Tuning a minibinder against a bacterial asparagine synthase

The starting design is a 63-residue, three-helix minibinder, and its target is an asparagine synthase sequence from Microbacteriaceae.

Starting design: MRRRFERRDEIIAALRQLYDIAEASRGNPSLQIRAYTKLIELAEDNRDDPEIRALIRELVRES

Target: MTDATQHARVPISRIVDEGVLIALSSVRMAVKNDIIVAGLAEHADYDKARFADATRRELRSLAEENQESSDRVRLQRKELTSLTWRYDLSQDQLMDLRQLKLRRRVHKRLALALRAVADDEEQVGRLVSDAQRAASNEVQDAMHTRLMRLSIDPLDPEYQRRRAERTEMFLLIDLALLQLKADEAAGQSQGEY

In silico complex, binder last:
Amino acid sequence: MTDATQHARVPISRIVDEGVLIALSSVRMAVKNDIIVAGLAEHADYDKARFADATRRELRSLAEENQESSDRVRLQRKELTSLTWRYDLSQDQLMDLRQLKLRRRVHKRLALALRAVADDEEQVGRLVSDAQRAASNEVQDAMHTRLMRLSIDPLDPEYQRRRAERTEMFLLIDLALLQLKADEAAGQSQGEY
Amino acid sequence: MRRRFERRDEIIAALRQLYDIAEASRGNPSLQIRAYTKLIELAEDNRDDPEIRALIRELVRES
């Protein structure tokens, strides 16, 4: 940090706005990872309502953490002022009180803002949609990387021979089933924007 | 089977079909994962064929 006193001059509203953006980015990333893990582990169809619920839970959990932090800082400030009721405060004590006041206000406003987001169906919907898009991009990038590795990795003829039966089963049965599911999803996704 | 080149053409067509499914499924990450996973498995299982290797390189360039 180049100068701690520059932080004291920043408007509280800007600190809170930045904190909200960071929190929303964190929630979006967590939900994105949940979407990927569900697709890998569960083979479940995409369920927007499930991830909307997860998004609300994450937002409310972060709001609760901030409310608890605000409450702790309030008690710290109260303890400090109770010790000084008989004497003038030093410059160090005045600075400590100002920092505690700032921290309490920031945490309280973050908690309120994050609860407001969690209660707003449009904002939750946008977070889920953004997470879903990020998940699709990450999957594409990861699979492109794997495909690229296949194009350059050394051949192992023993491995390929052992896998011939898997290819036949897939060509006979599984590919047609996968195409049918893709056609069904394409019909559904038209209405989900 | 005496239809190795027919099997090759089927595998090439399947690899292309899986790629198209995966690219069309951006709105459905679960289906996208399924299609890409099968694409990689099929490619891995058959890349000893020079024409399959050439298709893999083509798909890398397209993405």

Every structure and outcome here comes from computation, not from an assay.

Helix 2 lies along the target. Its Pro29 and Ile33 meet a patch around target Ile35, Leu40 and Val139, while its Tyr36 and Ile40 follow the target helix bearing Met143, Leu147 and Leu150. Helix 3 rests near target His144 and Ser151, and helix 1 reaches the target stretch from Thr167 to Ala182.

Each mutant is built on and compared with the baseline, the best design so far. Residues belong to the binder unless marked as the target's.

1. Q: Is Asp45Ala/Ile56Val expected to increase the binder's affinity for the target? A: No; a decrease is expected, and the baseline stays. Asp45 on helix 2 forms a salt bridge with target Arg166 and leans on target Arg163, and the small, uncharged alanine does neither. Val56 on helix 3 keeps isoleucine's contacts with target Leu147 and Ser151. The missing charge is a plausible cause, though the mutations are not tested apart.

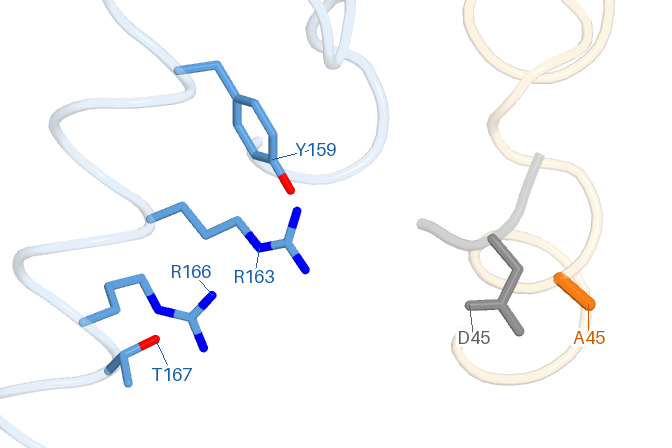
Asp45Ala near target Arg163 and Arg166, with the old side chain gray, the new one orange and target residues blue. The close-ups each come from a single predicted structure, whose polar contacts are dashed; some don't hold up in repeat predictions, and the text doesn't count them.

2. Q: Does Tyr36Trp/Glu44Tyr improve, impair or maintain binding? A: It likely maintains it, so the baseline is unchanged. Tryptophan keeps Tyr36's contacts with target Gln140 and Met143, adds a hydrogen bond to that glutamine and reaches target Leu147. Tyr44 lies against target Leu150 and Tyr159, as glutamate does. Both helix 2 sites seem to have room for a bigger side chain.

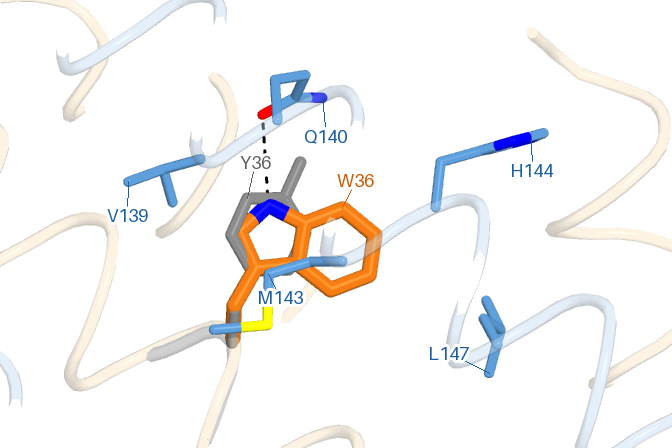
Tyr36Trp beside target Gln140, Met143 and Leu147.

3. Q: What is the binding consequence of Leu31Arg/Leu59Met? A: Predicted binding is unaltered, and neither mutation is kept. Position 31 trades packing against target Lys181 and Ala182 for a salt bridge with target Asp45, perhaps an even exchange. On helix 3, Leu59 only grazes target Leu147, and methionine finds no lasting partner.

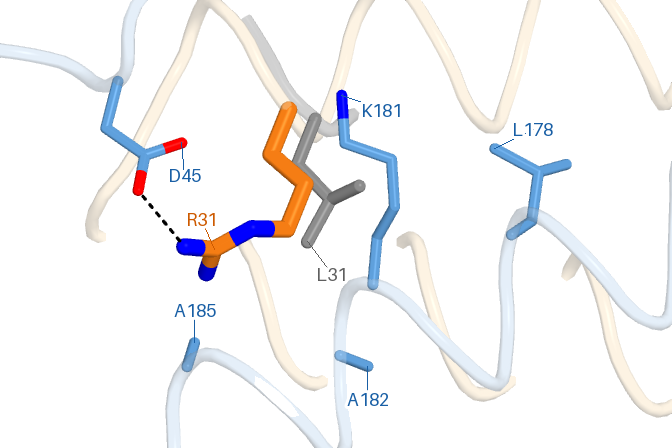
Leu31Arg with target Asp45, Lys181 and Ala182.

4. Q: Does Ala14Glu/Ile56Leu/Val60Leu retain less affinity than the baseline? A: No, it is predicted to hold more, and it becomes the baseline. On helix 3, position 56 moves from target Leu147 to target Leu150, and Leu60 packs against target His144 as well as valine's partners, target Leu147 and Met148. Leucine may fit this largely greasy surface better than side chains that branch close to the backbone. Ala14 brushes target Leu171 and Leu175, whereas Glu14 makes no stable contact. The whole binder also shifts: helix 1 loses contacts with target Thr167, Glu168 and Leu175, while its Tyr19 reaches target Leu147 and its Glu23 bonds to target His144. No single mutation can claim the gain.

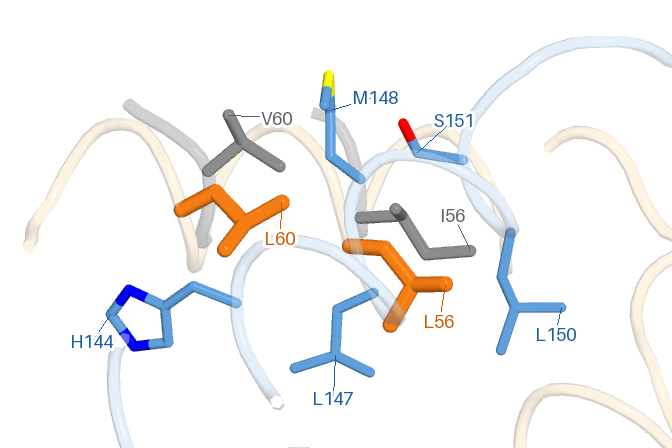
Val60Leu and Ile56Leu along target His144, Leu147, Met148, Leu150 and Ser151.

5. Q: Is Glu44Lys/Arg53Lys expected to increase affinity? A: No; no change is expected, and the baseline stands. In the shifted pose Glu44 forms a salt bridge with target Arg146. Lysine puts a like charge there but still touches target Leu150. On helix 3, Lys53 swaps arginine's salt bridge with target Asp153 for hydrogen bonds to the target backbone. Neither bridge looks essential, although the new bonds may be compensating.

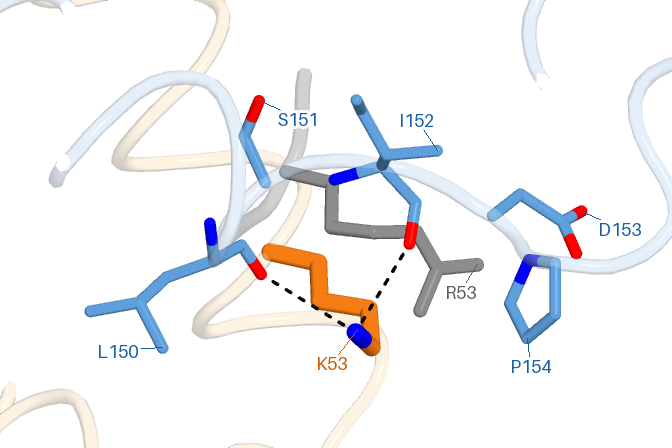
Arg53Lys beside target residues Leu150 through Pro154.

6. Q: Is Leu39Gln/Arg47Gln likely to improve, impair or maintain binding? A: It likely impairs binding and is dropped. Arg47, in the loop after helix 2, donates hydrogen bonds to the backbone of target Arg149 and Ile152. The shorter, neutral glutamine loses both and keeps only the contact with target Leu150. Gln39 still touches target Leu147, as leucine does. Arginine suits the exposed carbonyls at the end of a helix, so its loss may be the cost.

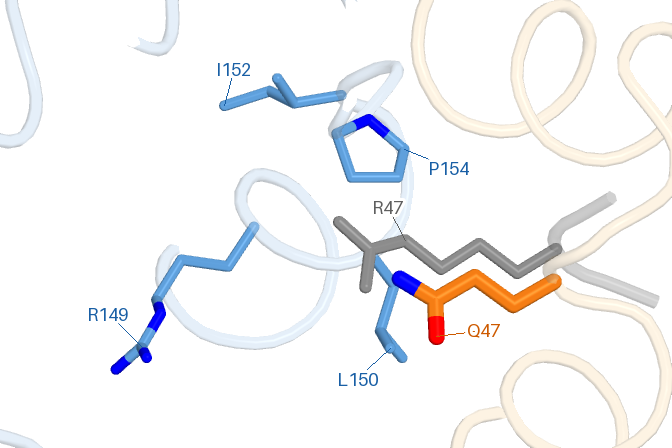
Arg47Gln with target Arg149, Leu150 and Ile152.

7. Q: What does Ser30Ile/Tyr36Leu/Glu44Asp do to binding? A: Reduced binding is predicted, so the baseline stays. Ile30 gives up serine's hydrogen bond to the backbone of target Ala44 and settles against target Ala38, Gly39, Tyr46 and Phe51. Tyr36 spans target Val139, Gln140, Met143 and His144, but leucine reaches only the methionine. Asp44 loses the bridge to target Arg146. Losing the broad aromatic ring is one plausible explanation among the three changes.

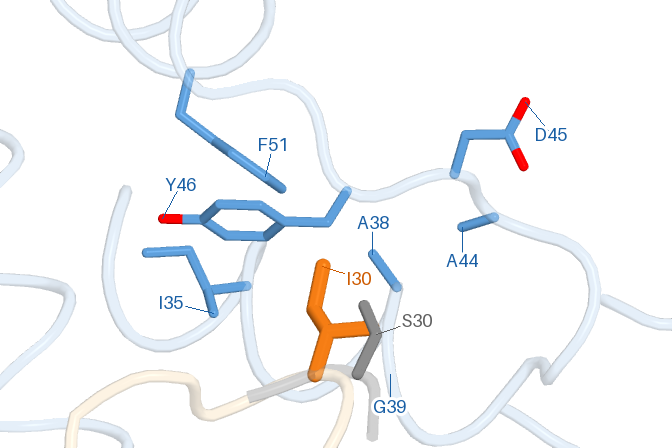
Ser30Ile among target Ala38, Gly39, Ala44, Tyr46 and Phe51.

8. Q: Does Tyr19Gln/Glu44Leu/Leu56Ile retain less affinity than the baseline? A: Yes, it is predicted to retain far less, and it is discarded. Gln19 loses tyrosine's hold on target Leu147, Leu44 cannot pair with target Arg146, and Ile56 slips from target Leu150 back to target Leu147. Glu23 also loses its bond to target His144, so weaker support from helix 1 may contribute.

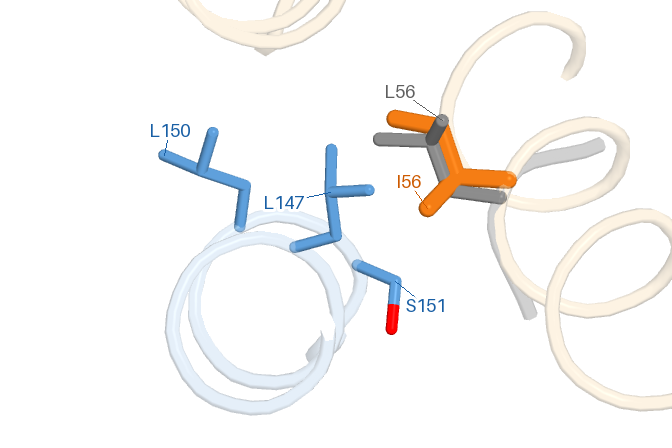
Leu56Ile against target Leu147, Leu150 and Ser151.

9. Q: Is Arg47Leu/Ser63Leu expected to raise affinity? A: No; a large decrease is expected, and the baseline remains. Leu47 still meets target Leu150, but a hydrocarbon side chain cannot replace arginine's hydrogen bonds to the target backbone. Position 63, at the chain's end, hardly reaches target His144 as either residue. That makes position 47 the likelier cause.

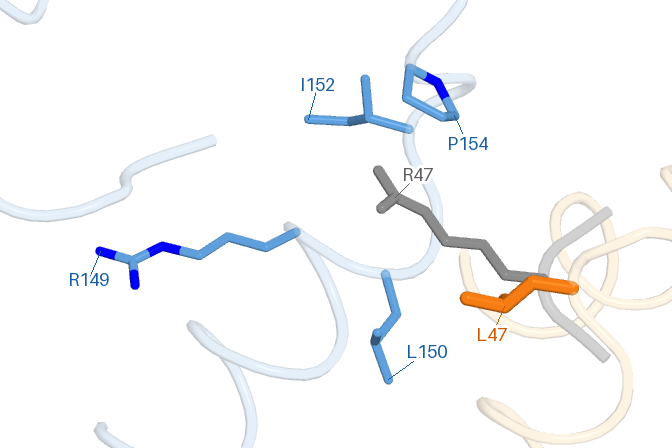
Arg47Leu near target Arg149, Leu150 and Ile152.

10. Q: Does Glu23Leu/Arg26Pro improve, impair or maintain binding? A: It likely impairs binding and is not kept. Glu23 on helix 1 hydrogen-bonds to target Gln140 and His144, whereas leucine merely rests on the glutamine. In the following loop, proline keeps a backbone bond to target Ser136 but loses Arg26's bonds to target Gln132, Asn137 and Gln140. This polar patch appears to prefer polar partners.

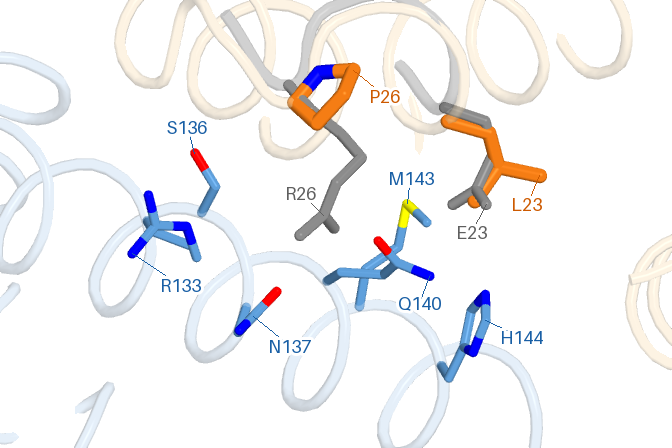
Arg26Pro and Glu23Leu facing target Ser136, Asn137, Gln140 and His144.

11. Q: What is the consequence of Ser30Gly/Asp45Glu for binding? A: Modelled binding is unaltered, and the baseline holds. Glycine loses serine's bond to the backbone of target Ala44 and its contact with target Asp45, but Asn28 picks up the latter, which may compensate. The binder's position 45 has no regular partner in this pose with either acid.

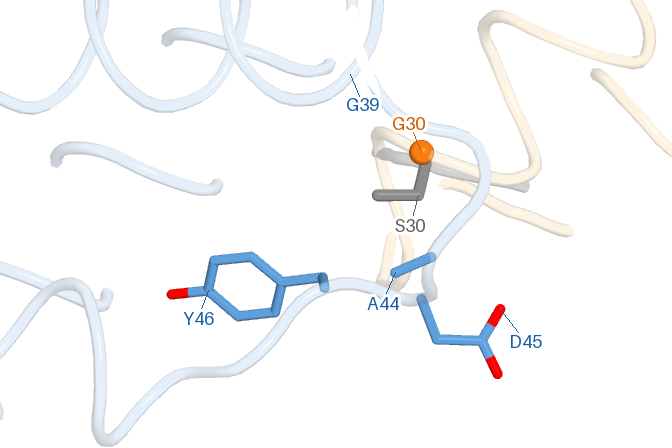
Ser30Gly next to target Gly39, Ala44, Asp45 and Tyr46.

12. Q: Does Gln32Met/Thr37Gln retain less affinity than the baseline? A: No, its predicted affinity is higher, and both helix 2 mutations join the baseline. Met32 gives up glutamine's hydrogen bonds to target Ser136, yet still packs against target Ser136 and Val139 and adds target Gln140. A flexible nonpolar chain may suit this spot because it costs less to pull out of water. Position 37 stays marginal, skimming target Met143 and now also target Leu40, though a contribution from it cannot be excluded.

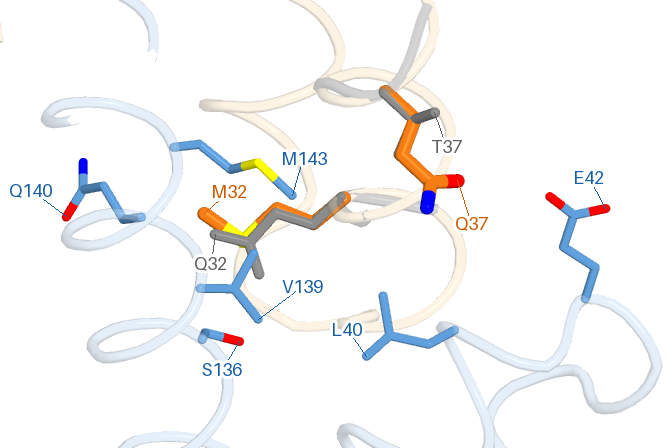
Gln32Met and Thr37Gln with target Leu40, Ser136, Val139, Gln140 and Met143.

13. Q: Is Leu39Tyr/Arg47Met expected to increase affinity? A: No; a large decrease is expected, and the mutant is set aside. In the baseline, Leu39 touches target Leu147 and Arg47 bonds to the backbone of target Arg149. The mutant cannot be placed reliably on the target, so there are no new contacts to explain the result. Tyrosine's bulk and methionine's inability to donate that bond are both candidates.

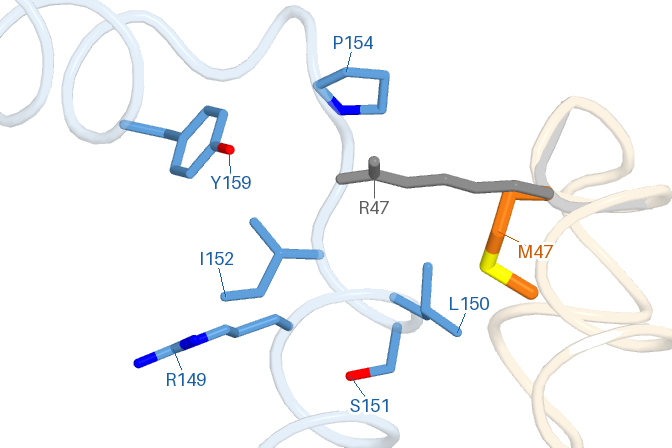
Arg47Met, overlaid on the baseline's pose, near target Arg149, Leu150 and Pro154.

14. Q: Is Glu44Asn/Arg47Glu/Arg53Asn likely to improve, impair or maintain binding? A: It likely impairs binding severely, so the baseline stays. Asn44 keeps the contact with target Leu150, but Glu47 loses hold of the target altogether, and Asn53 keeps target Ser151 while losing target Asp153. Removing two arginines and placing an acid near backbone carbonyls and an aspartate probably makes a poor electrostatic match.

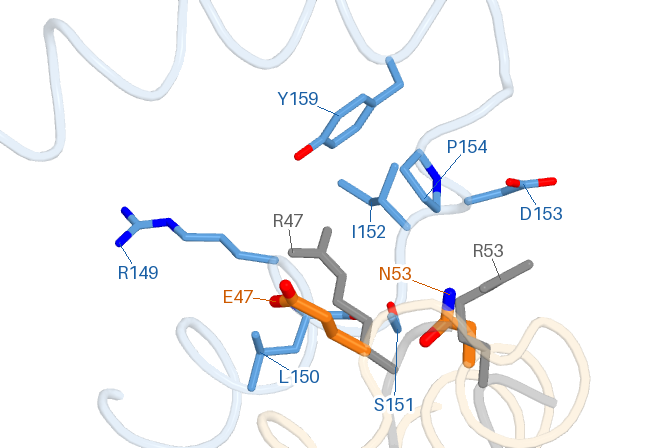
Arg47Glu and Arg53Asn around target Arg149, Leu150, Ser151 and Asp153.

15. Q: What does Ser30Gly/Leu39Ala do to binding? A: Enhanced binding is predicted, and this becomes the baseline. Both helix 2 side chains shrink: Gly30 loses serine's bonds to the backbone of target Ala44 and Tyr46, and Ala39 no longer reaches target Leu147. The gains appear elsewhere, as Asn28 meets target Asp45 and bonds to the backbone of target Tyr46, and Tyr19 bonds to target His144. Smaller residues may let their neighbours settle. Ser30Gly brings no gain in mutant 11, which hints at a role for Ala39, but the baseline and companion mutation differ there.

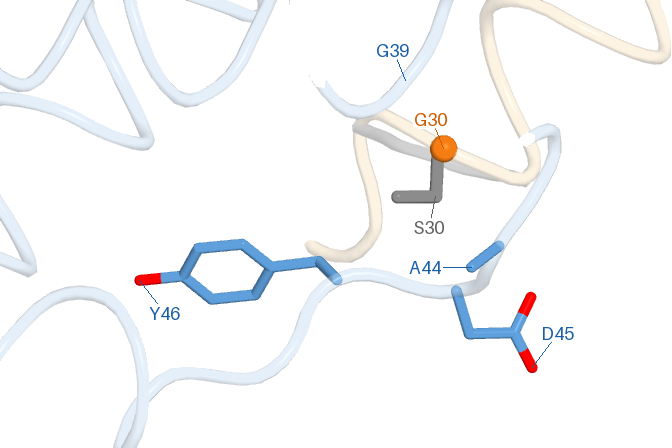
Ser30Gly with target Gly39, Ala44, Asp45 and Tyr46.

16. Q: Does Asp9Pro/Pro29Thr retain less affinity than the baseline? A: No, it is predicted to retain about the same, and it is not adopted. Position 9 on helix 1 stays clear of the interface. At the start of helix 2, Thr29 keeps proline's contact with target Ile35, exchanges target Tyr46 for target Ala135, and hydrogen-bonds to target Gln132 and Ser136. The polar gains may balance the lost packing.

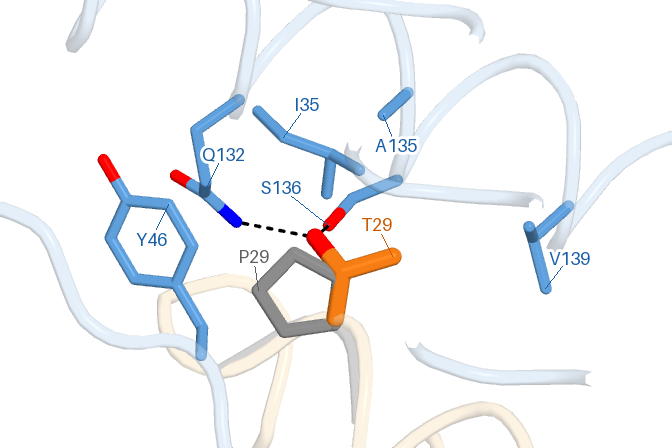
Pro29Thr among target Ile35, Tyr46, Gln132, Ala135 and Ser136.

17. Q: Is Met32Leu/Glu44Gln/Arg57His expected to increase affinity? A: No; a large decrease is expected, and the baseline is kept. Leu32 lacks methionine's reach to target Gln140, Gln44 loses the salt bridge with target Arg146, and His57 on helix 3 drops arginine's bond to the backbone of target Ser151. Tyr19 also lets go of target His144 and Leu147. Since mutant 5 tolerates losing the same bridge, the other losses may matter more.

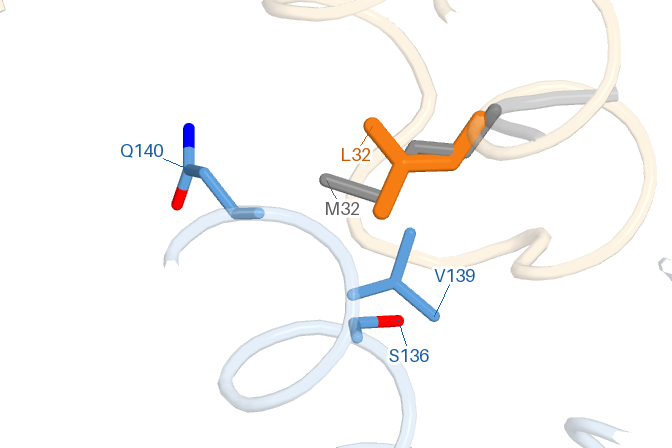
Met32Leu beside target Ser136, Val139 and Gln140.

The best design is mutant 15, which is predicted to bind far better than the start. It carries Ala14Glu/Ser30Gly/Gln32Met/Thr37Gln/Leu39Ala/Ile56Leu/Val60Leu.

Final design: MRRRFERRDEIIAELRQLYDIAEASRGNPGLMIRAYQKAIELAEDNRDDPEIRALLRELLRES

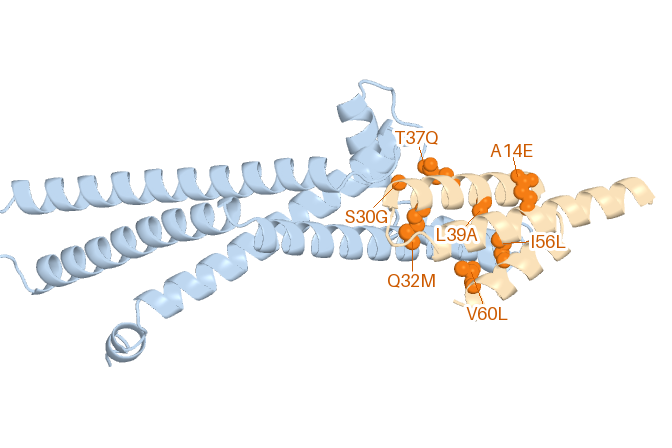
The final complex, with the target pale blue, the binder pale orange and side chains that differ from the start as orange spheres.

So what does this target want? The predictions favor a largely nonpolar face along the target helix from Ser136 to Ser151: flexible Met32, Ile33 and Ile40, aromatic rings at 19 and 36, and leucines at 56 and 60. Small residues at 30 and 39 are favored as a pair. Because the mutations come in groups, these preferences are inferences.

Around that face, the predictions favor hydrogen bonding, with Glu23 and Arg26 near target Gln140, Asn28 at target Asp45 and Tyr46, and long basic side chains at 47, 53 and 57 where the target helix runs into a loop. Position 44 can tolerate tyrosine or lysine, so its salt bridge seems a lower priority. The results argue against making 23 and 26 nonpolar, removing the rings at 19 and 36 and, most consistently, replacing Arg47: every mutant without it is predicted to bind worse.